Designing a minibinder for the bacterial enzyme RlpA

The surface that the binder covers is made mostly of loops, with contributions from strands and a helix. It offers aromatic rings, several arginines, a few acidic side chains and backbone groups available for hydrogen bonding. It belongs to the bacterial endolytic peptidoglycan transglycosylase RlpA.

Target sequence: MHGRPGRRSGPKDRDNRAGSASYYANRFQGRKTASGRPYHKDAMTAAHRTLPLGTWVRVTSVRNNRSVVVQINDRGPYYGGRIIDLSRAAATELDMLHSGTARVRLEVLPEPQETGPAPDRSDLIVAFN

Starting design, a helical minibinder of 87 residues: DPEVDAAVRESYEALTESLQADYGVKLDDPEVVKTLEEFKARMRKIDEAAKAAGEGVDEGELYDDDPEVAREYLHKIAKIIRRLLAQ

Predicted starting complex, target first:
């Protein structure tokens, strides 16, 4: 007997750190994102409900431990218990296109990063415009 | 239908969470309220259709449809809010 009810897990921000990811459908190509810039399937970007636009996030698939760094440039997802929607390029790097979803863990990065699947060594964002 | 009701509530709360994060809250403006009600009605139809059709299917099928609708309504409401803030 023991334990405090209601305080089981560490302080995961609701859906902010781990959860299900999906990716944009092809018909979104060129559509305006919440950042005001168009969605491009080949860019390393993602949608998140509340992280500030421009935030850099490392997304790691729980299944295969692959990672990708994306910049938040849109809002969502708004359905299905998902915490992040990835660009098609980011989802390709996580090997999740055929499944449509993946369990992922998010790490908000404190410094600007180069986008891409490779190990990142860049500490600054150089392409903000 | 309680499952559909819960799913629609989840979608509504997620959209308002994003609007709160980006713009602050203007959810009582009549045009915003009307558009949010349209969003809820649209999501209810999607959730009802998915429930009727989607048993045993791969989760991937849902992602091509659901994100598009929610993003359309995010953009509609953001446009309304920007216009209101410019007054």
């Amino acid at each position: 007997m023991h334990g405090r009810p209601g305080r089981r897990s560490g302080p995961k921000d609701r859906d902010n750190r781990a959860g299900s990811a999906s990716y944009y459908a092809n018909r979104f190509q060129g559509r305006k994102t919440a950042s005001g810039r168009p969605y491009h399937k080949d860019a390393m970007t993602a949608a998140h409900r509340t992280l500030p636009l421009g935030t850099w996030v490392r997304v790691t698939s729980v299944r295969n431990n692959r990672s990708v760094v994306v910049q938040i440039n849109d809002r969502g997802p708004y359905y299905g218990g998902r915490i992040i929607d990835l660009s098609r390029a980011a989802a390709t790097e996580l090997d999740m296109l055929h499944s449509g979803t993946a369990r992922v863990r998010l790490e908000v990065l404190p410094e600007p990063q180069e986008t891409g699947p490779a190990p990142d060594r860049s500490d600054l964002i150089v392409a903000f415009n | 239908d309680p499952e559909v009701d819960a799913a629609v509530r989840e979608s509504y709360e997620a959209l308002t969470e994003s609007l709160q994060a980006d713009y602050g809250v203007k959810l009582d403006d009549p045009e915003v309220v009307k558009t949010l009600e349209e969003f809820k009605a649209r999501m209810r139809k999607i959730d009802e259709a998915a429930k009727a059709a989607g048993e045993g299917v791969d989760e991937g099928e849902l992602y091509d449809d659901d994100p598009e609708v929610a993003r359309e309504y995010l953009h509609k409401i953001a446009k309304i809010i920007r216009r209101l803030l410019a007054q």

All structures and binding outcomes here are computed, not measured. Each variant makes one or two swaps in the working design, meaning the best so far, and is compared with it. Swapped residues always belong to the binder, and RlpA residues are marked as the target's.

1. Q: The starting design has no reliably modelled position on the target, so its contacts are unknown. What does L74F+H75I do in helix 3? A: The variant is expected to be a weaker binder. It enlarges one hydrophobic side chain and adds another, but its placement is also uncertain, and neither swap can be singled out.

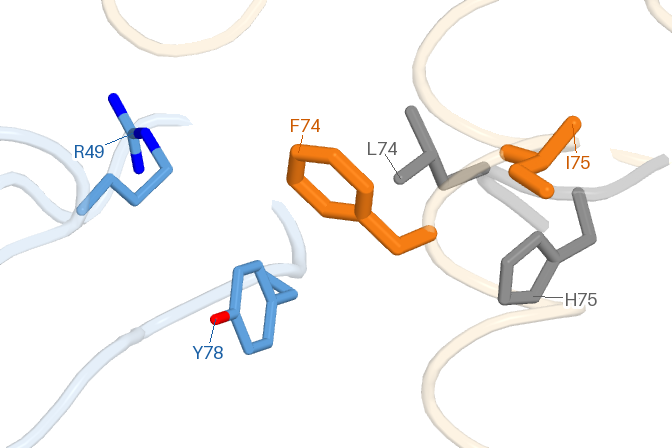
L74F+H75I near target R49 and Y78, with the old binder laid onto the new pose, old side chains in gray, new ones in orange and target residues in blue. Dashes in these pictures mark polar contacts in a single prediction; some don't hold up in repeat predictions, and the text doesn't count them.

2. Q: What follows from S11V+Y63N, which removes a hydroxyl in helix 1 and an aromatic ring in helix 3? A: The pair is predicted to destabilize the complex. No dependable contacts are available to explain why.

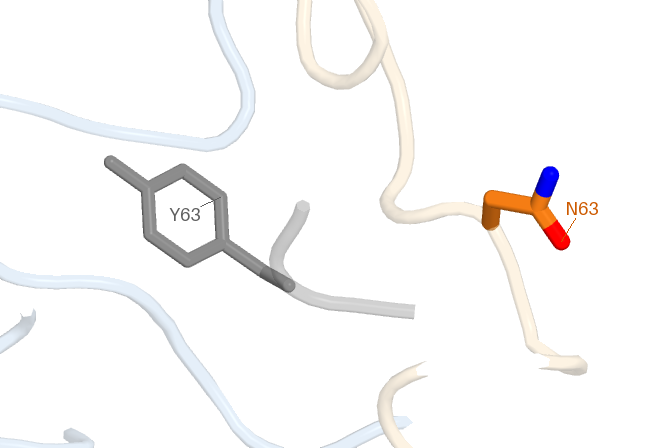
Y63N, with no target residue close enough to be drawn.

3. Q: How does A7G+S18A, trimming two side chains in helix 1, fare? A: A weaker binder is expected, again without a settled position. Glycine may loosen the helix, although its effect is not isolated.

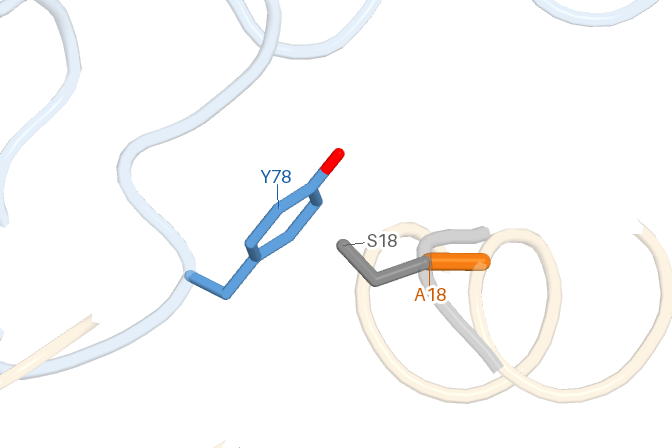
S18A shown with target Y78.

4. Q: What about L15Q+D65I, making helix 1 more polar and helix 3 more hydrophobic? A: These swaps are predicted to destabilize the complex. The binding geometry remains too uncertain to supply a reason.

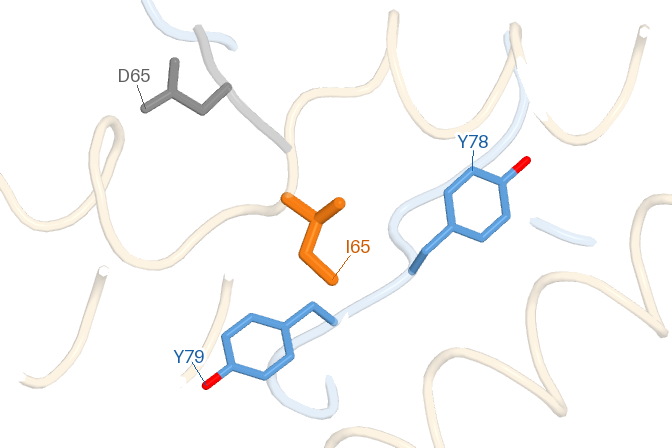
D65I beside target Y78 and Y79.

5. Q: E17W+R71W puts tryptophans in place of charged residues in helices 1 and 3. What is the effect? A: This variant is expected to be a weaker binder. Lost charge or added bulk could be responsible, but it cannot be placed well enough to tell.

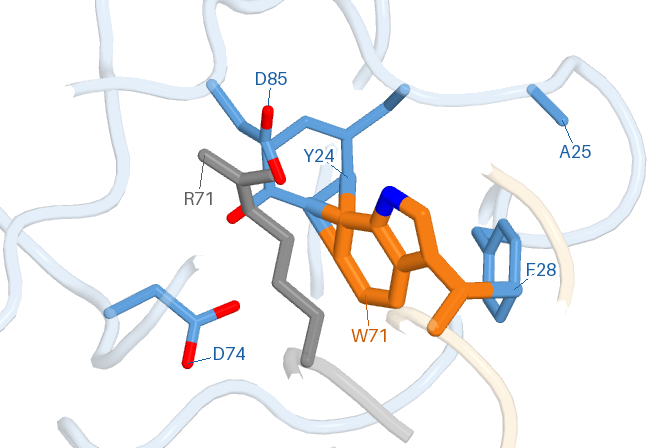
R71W among target Y24, A25, F28, D74 and D85.

6. Q: What does S18A do on its own? A: It is predicted to destabilize the complex, so the starting sequence remains the working design. Contacts are still unresolved, but the result suggests that the serine hydroxyl is useful.

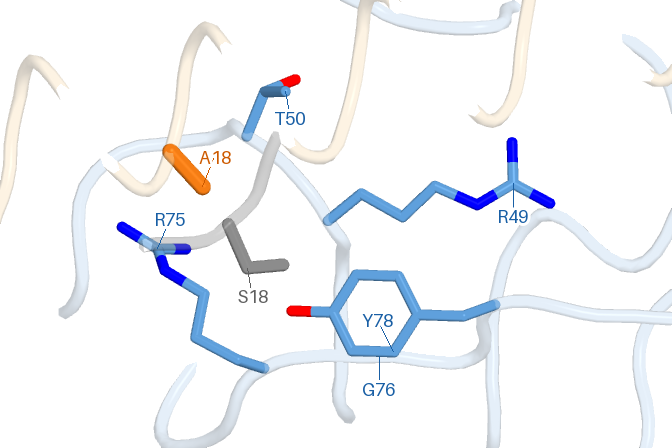
S18A with target R49, T50, R75, G76 and Y78.

7. Q: What happens with L74Y, which replaces a helix 3 leucine whose contacts are unknown? A: The variant is expected to be a much stronger binder and becomes the working design. It now has a defined position, with Y74 resting against target A34, R75 and Y78. A ring with a polar tip plausibly suits this mixed patch. Phenylalanine was tried only alongside H75I, so the hydroxyl's own contribution is unclear.

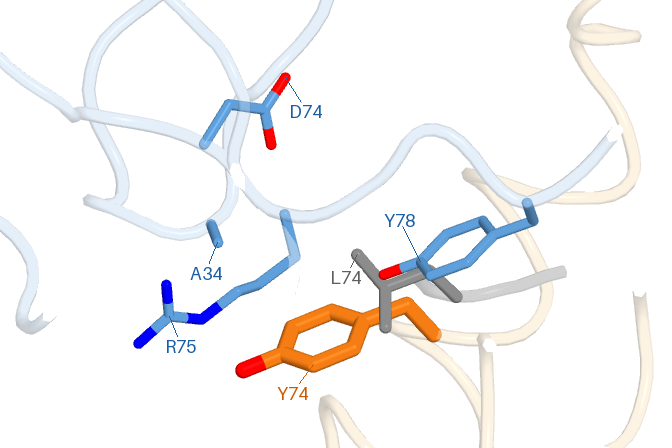
L74Y beside target A34, D74, R75 and Y78.

8. Q: Binder S18 hydrogen bonds to the backbone of target R49 and lies against target R75 and Y78, while E59 in helix 3 has no lasting target contact. How does S18N+E59Q fare? A: It is predicted to destabilize the complex greatly, and the binder's placement becomes uncertain. Asparagine may fit poorly where serine sits so close to the target backbone, though E59Q could contribute.

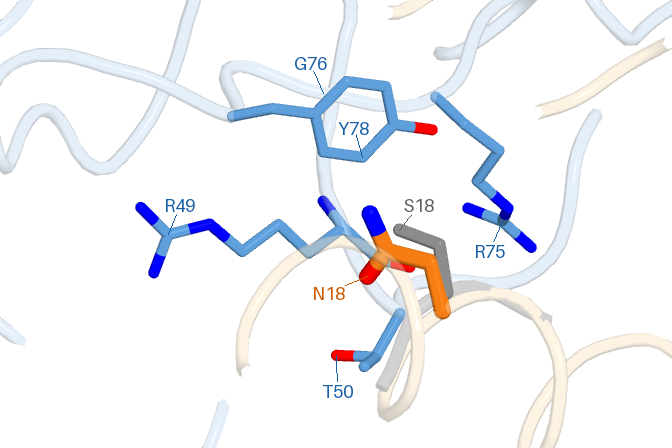
S18N laid onto the earlier pose, with target R49, T50, R75, G76 and Y78.

9. Q: In helix 3, D64 forms a salt bridge with target R27, and Y74 meets target A34, R75 and Y78. What does D64L+Y74M do? A: A much weaker binder is expected. L64 only grazes target R27, and M74 keeps only target Y78. The binder shifts, separating its E68 from target R31 and its H75 from target K32. Losing the charge pair, the ring or both probably accounts for this.

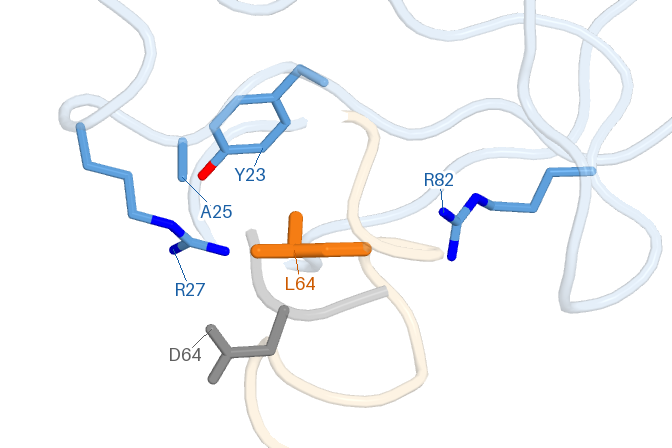
D64L near target Y23, A25, R27 and R82.

10. Q: D65V+Y74V changes the same tyrosine and an aspartate that just brushes target Y79 and R82. What results? A: The pair is predicted to destabilize the complex severely. V65 sits against target Y79, but V74 has no steady partner, and the shifted binder loses contacts made by its S18, P67 and E68. Valine is probably too short to stand in for Y74, though the swaps are not separated.

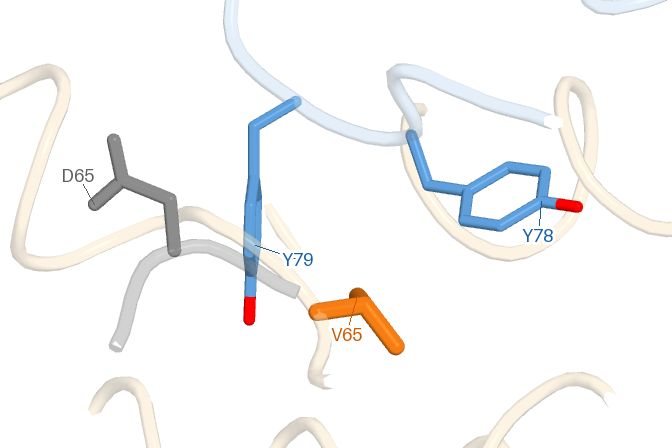
D65V with target Y78 and Y79, the old binder laid onto the new pose.

11. Q: D47 in helix 2 hydrogen bonds to target Y79. What does D47F do? A: The variant is expected to be a far weaker binder and no longer has a dependable position. Phenylalanine cannot make that hydrogen bond, which may help anchor this working design.

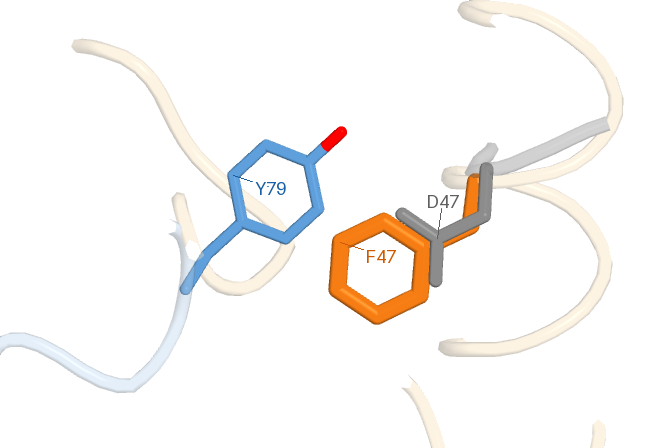
D47F laid onto the earlier pose, beside target Y79.

12. Q: What about D47F+R82K, adding a conservative swap at a helix 3 position with no regular target contact? A: Again a far weaker binder is expected, with uncertain placement. D47F alone suffices for such a loss, and R82K does not appear to offset it.

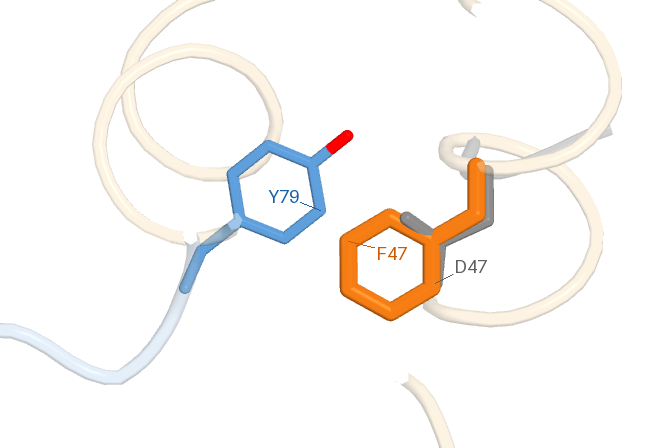
D47F from the double swap, laid onto the earlier pose near target Y79.

13. Q: D22 in helix 1 lies against target R75 and forms a salt bridge with it. How does the longer acid in D22E fare? A: It is predicted to destabilize the complex greatly. The salt bridge survives, but the binder moves. Its S18, P67 and Y74 lose target R75, Y79 and A34 respectively, while its D66 and H75 pick up target Y79 and A34. Accommodating the longer charge pair may pull the interface out of alignment.

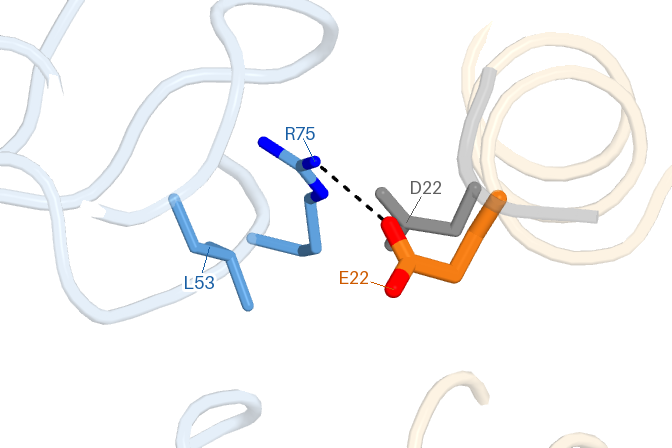
D22E beside target L53 and R75.

14. Q: With Y74 present, binder S18 bonds to the backbone of target R49 and touches target R75 and Y78. What does S18A do now? A: A much weaker binder is expected, and the defined placement disappears. Alanine lacks only the hydroxyl, which points to the hydrogen bond as serine's main contribution.

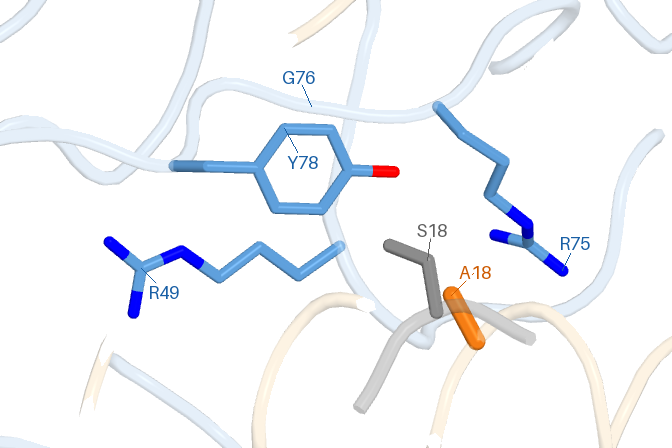
S18A with target R49, R75, G76 and Y78.

15. Q: A21 in helix 1 rests on target T50, while binder R82 has no steady target partner. What follows from A21T+R82Q? A: The swaps are predicted to destabilize the complex sharply, leaving no reliable geometry. Branched threonine may crowd target T50 or suit the helix less well, but it is not tested alone.

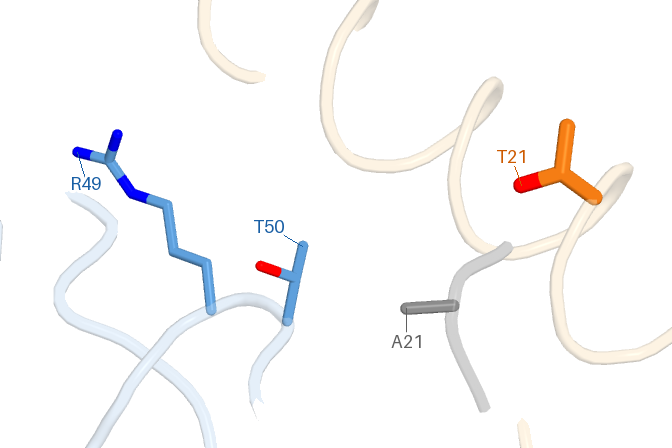
A21T laid onto the earlier pose, near target R49 and T50.

16. Q: In helix 3, D66 touches target P77, bonds to the backbone of target Y78 and lies near the like charge of target D85. Binder P67 meets target Y79. What does D66W+P67S do? A: The variant is expected to be a much stronger binder, and both swaps enter the working design. The binder repositions, with W66 against target Y79 and S67 against target F28. Binder Y63 gains a hydrogen bond to target S22 and packing with target S22 and R82, while binder E68 loses its packing with target R31. Relief of charge repulsion and removal of a constraining proline are both plausible causes.

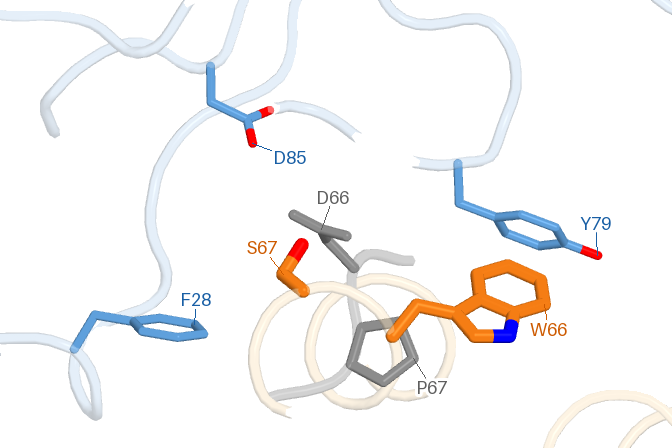
D66W+P67S with target F28, Y79 and D85, the old binder laid onto the new pose.

17. Q: In this working design, D47 has no persistent target contact. What does D47F do here? A: Predicted binding is about the same, and the swap is not kept. F47 also lacks a steady partner. Binder E10 gains contacts with target Y79 and G80, while binder S18 and R71 lose target Y78 and F28 respectively. The earlier penalty probably depended on a hydrogen bond that this arrangement no longer uses.

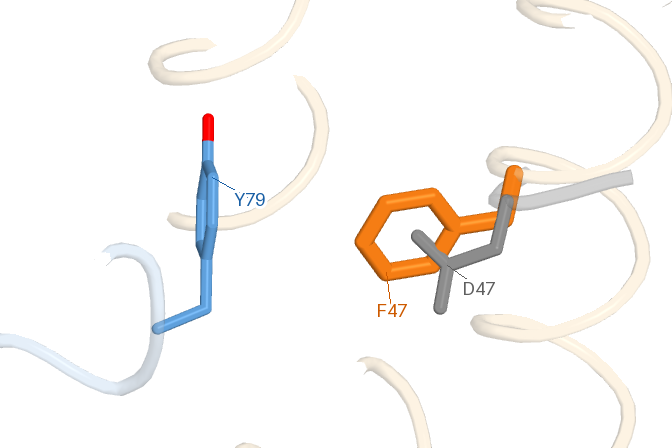
D47F shown with target Y79.

18. Q: Binder D22 pairs with the charge of target R75, and W66 leans on target Y79. How does D22Q+W66V fare? A: It is predicted to stabilize the complex, and both swaps are carried forward. Q22 hydrogen bonds to target R75 and reaches target L53, while V66 still meets target Y79. Binder E10 gains target Y79 and G80, and binder S18 trades packing on target Y78 for R49. Binder S11 loses a bond to target Y78, and A14 loses touch with target R49. Neutral glutamine may accommodate its length more easily than glutamate did, although neither swap can take sole credit.

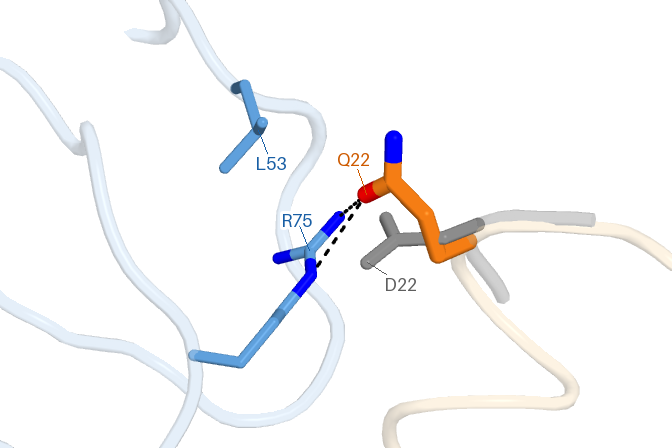
D22Q beside target L53 and R75.

19. Q: In helix 3, L62 lies against target Y79 and A70 against target Y78. What does L62E+A70W do? A: A far weaker binder is expected. E62 hardly reaches target Y79, while W70 spreads over target R75, G76 and Y78. The binder shifts, its E10 losing bonds to the backbone of target G80 and G81 and its S18 losing packing with target R49. Tryptophan may act as a wedge, and glutamate may cover a ring less well than leucine.

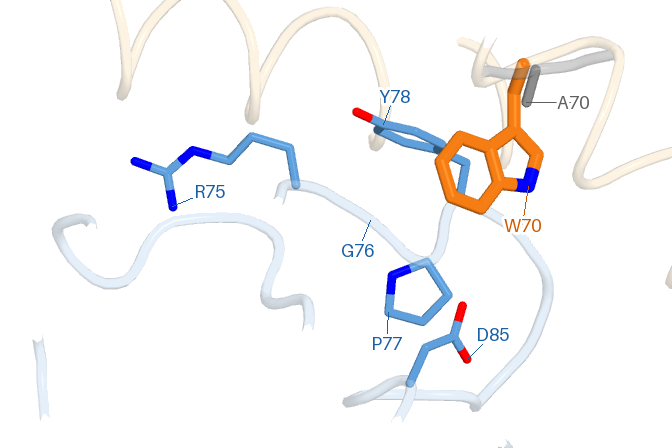
A70W among target R75, G76, P77, Y78 and D85.

The best design overall is variant 18, which differs from the start by D22Q+D66V+P67S+L74Y. Its interface is confidently modelled, and it is expected to be a much stronger binder than the starting design.

Final sequence: DPEVDAAVRESYEALTESLQAQYGVKLDDPEVVKTLEEFKARMRKIDEAAKAAGEGVDEGELYDDVSEVAREYYHKIAKIIRRLLAQ

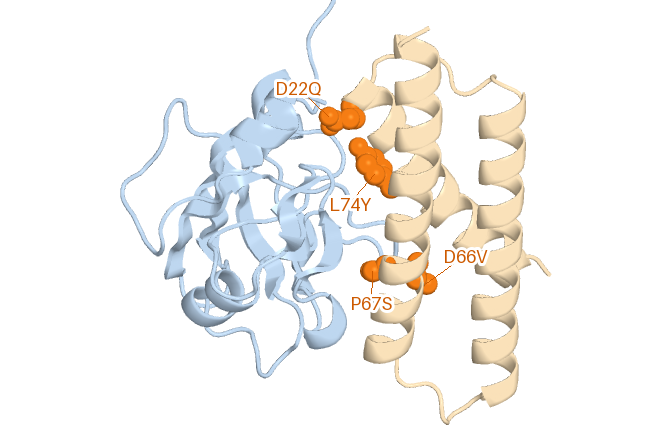
The final complex, with the target in pale blue, the binder in pale orange and side chains that differ from the start as orange spheres.

What does this target want from a binder? In helix 3, the predictions favor tyrosine at position 74 against target A34 and R75, an uncharged, hydrophobic residue at 66 against target Y79, and serine at 67, tested only alongside a swap at 66. Binder L62 and Y63 also cover target Y79, while binder A14, L15 and A70 surround target Y78.

In helix 1, they favor serine at 18 for the backbone of target R49, a small residue at 21 against target T50, and glutamine at 22 between target L53 and R75. The final model also matches charges: binder E17 with target R49, binder D65 and E68 with target R27, binder E68 with target R31, and binder R71 with target D74 and D85. Binder E10 and H75 add hydrogen bonds to the target backbone.

The predictions argue against removing the hydroxyl at 18, placing glutamate at 22, or making 47 hydrophobic while it bonds to target Y79. Paired swaps suggest, less firmly, avoiding methionine or valine at 74, an acid at 62 or 66, and extra bulk at 21 or 70.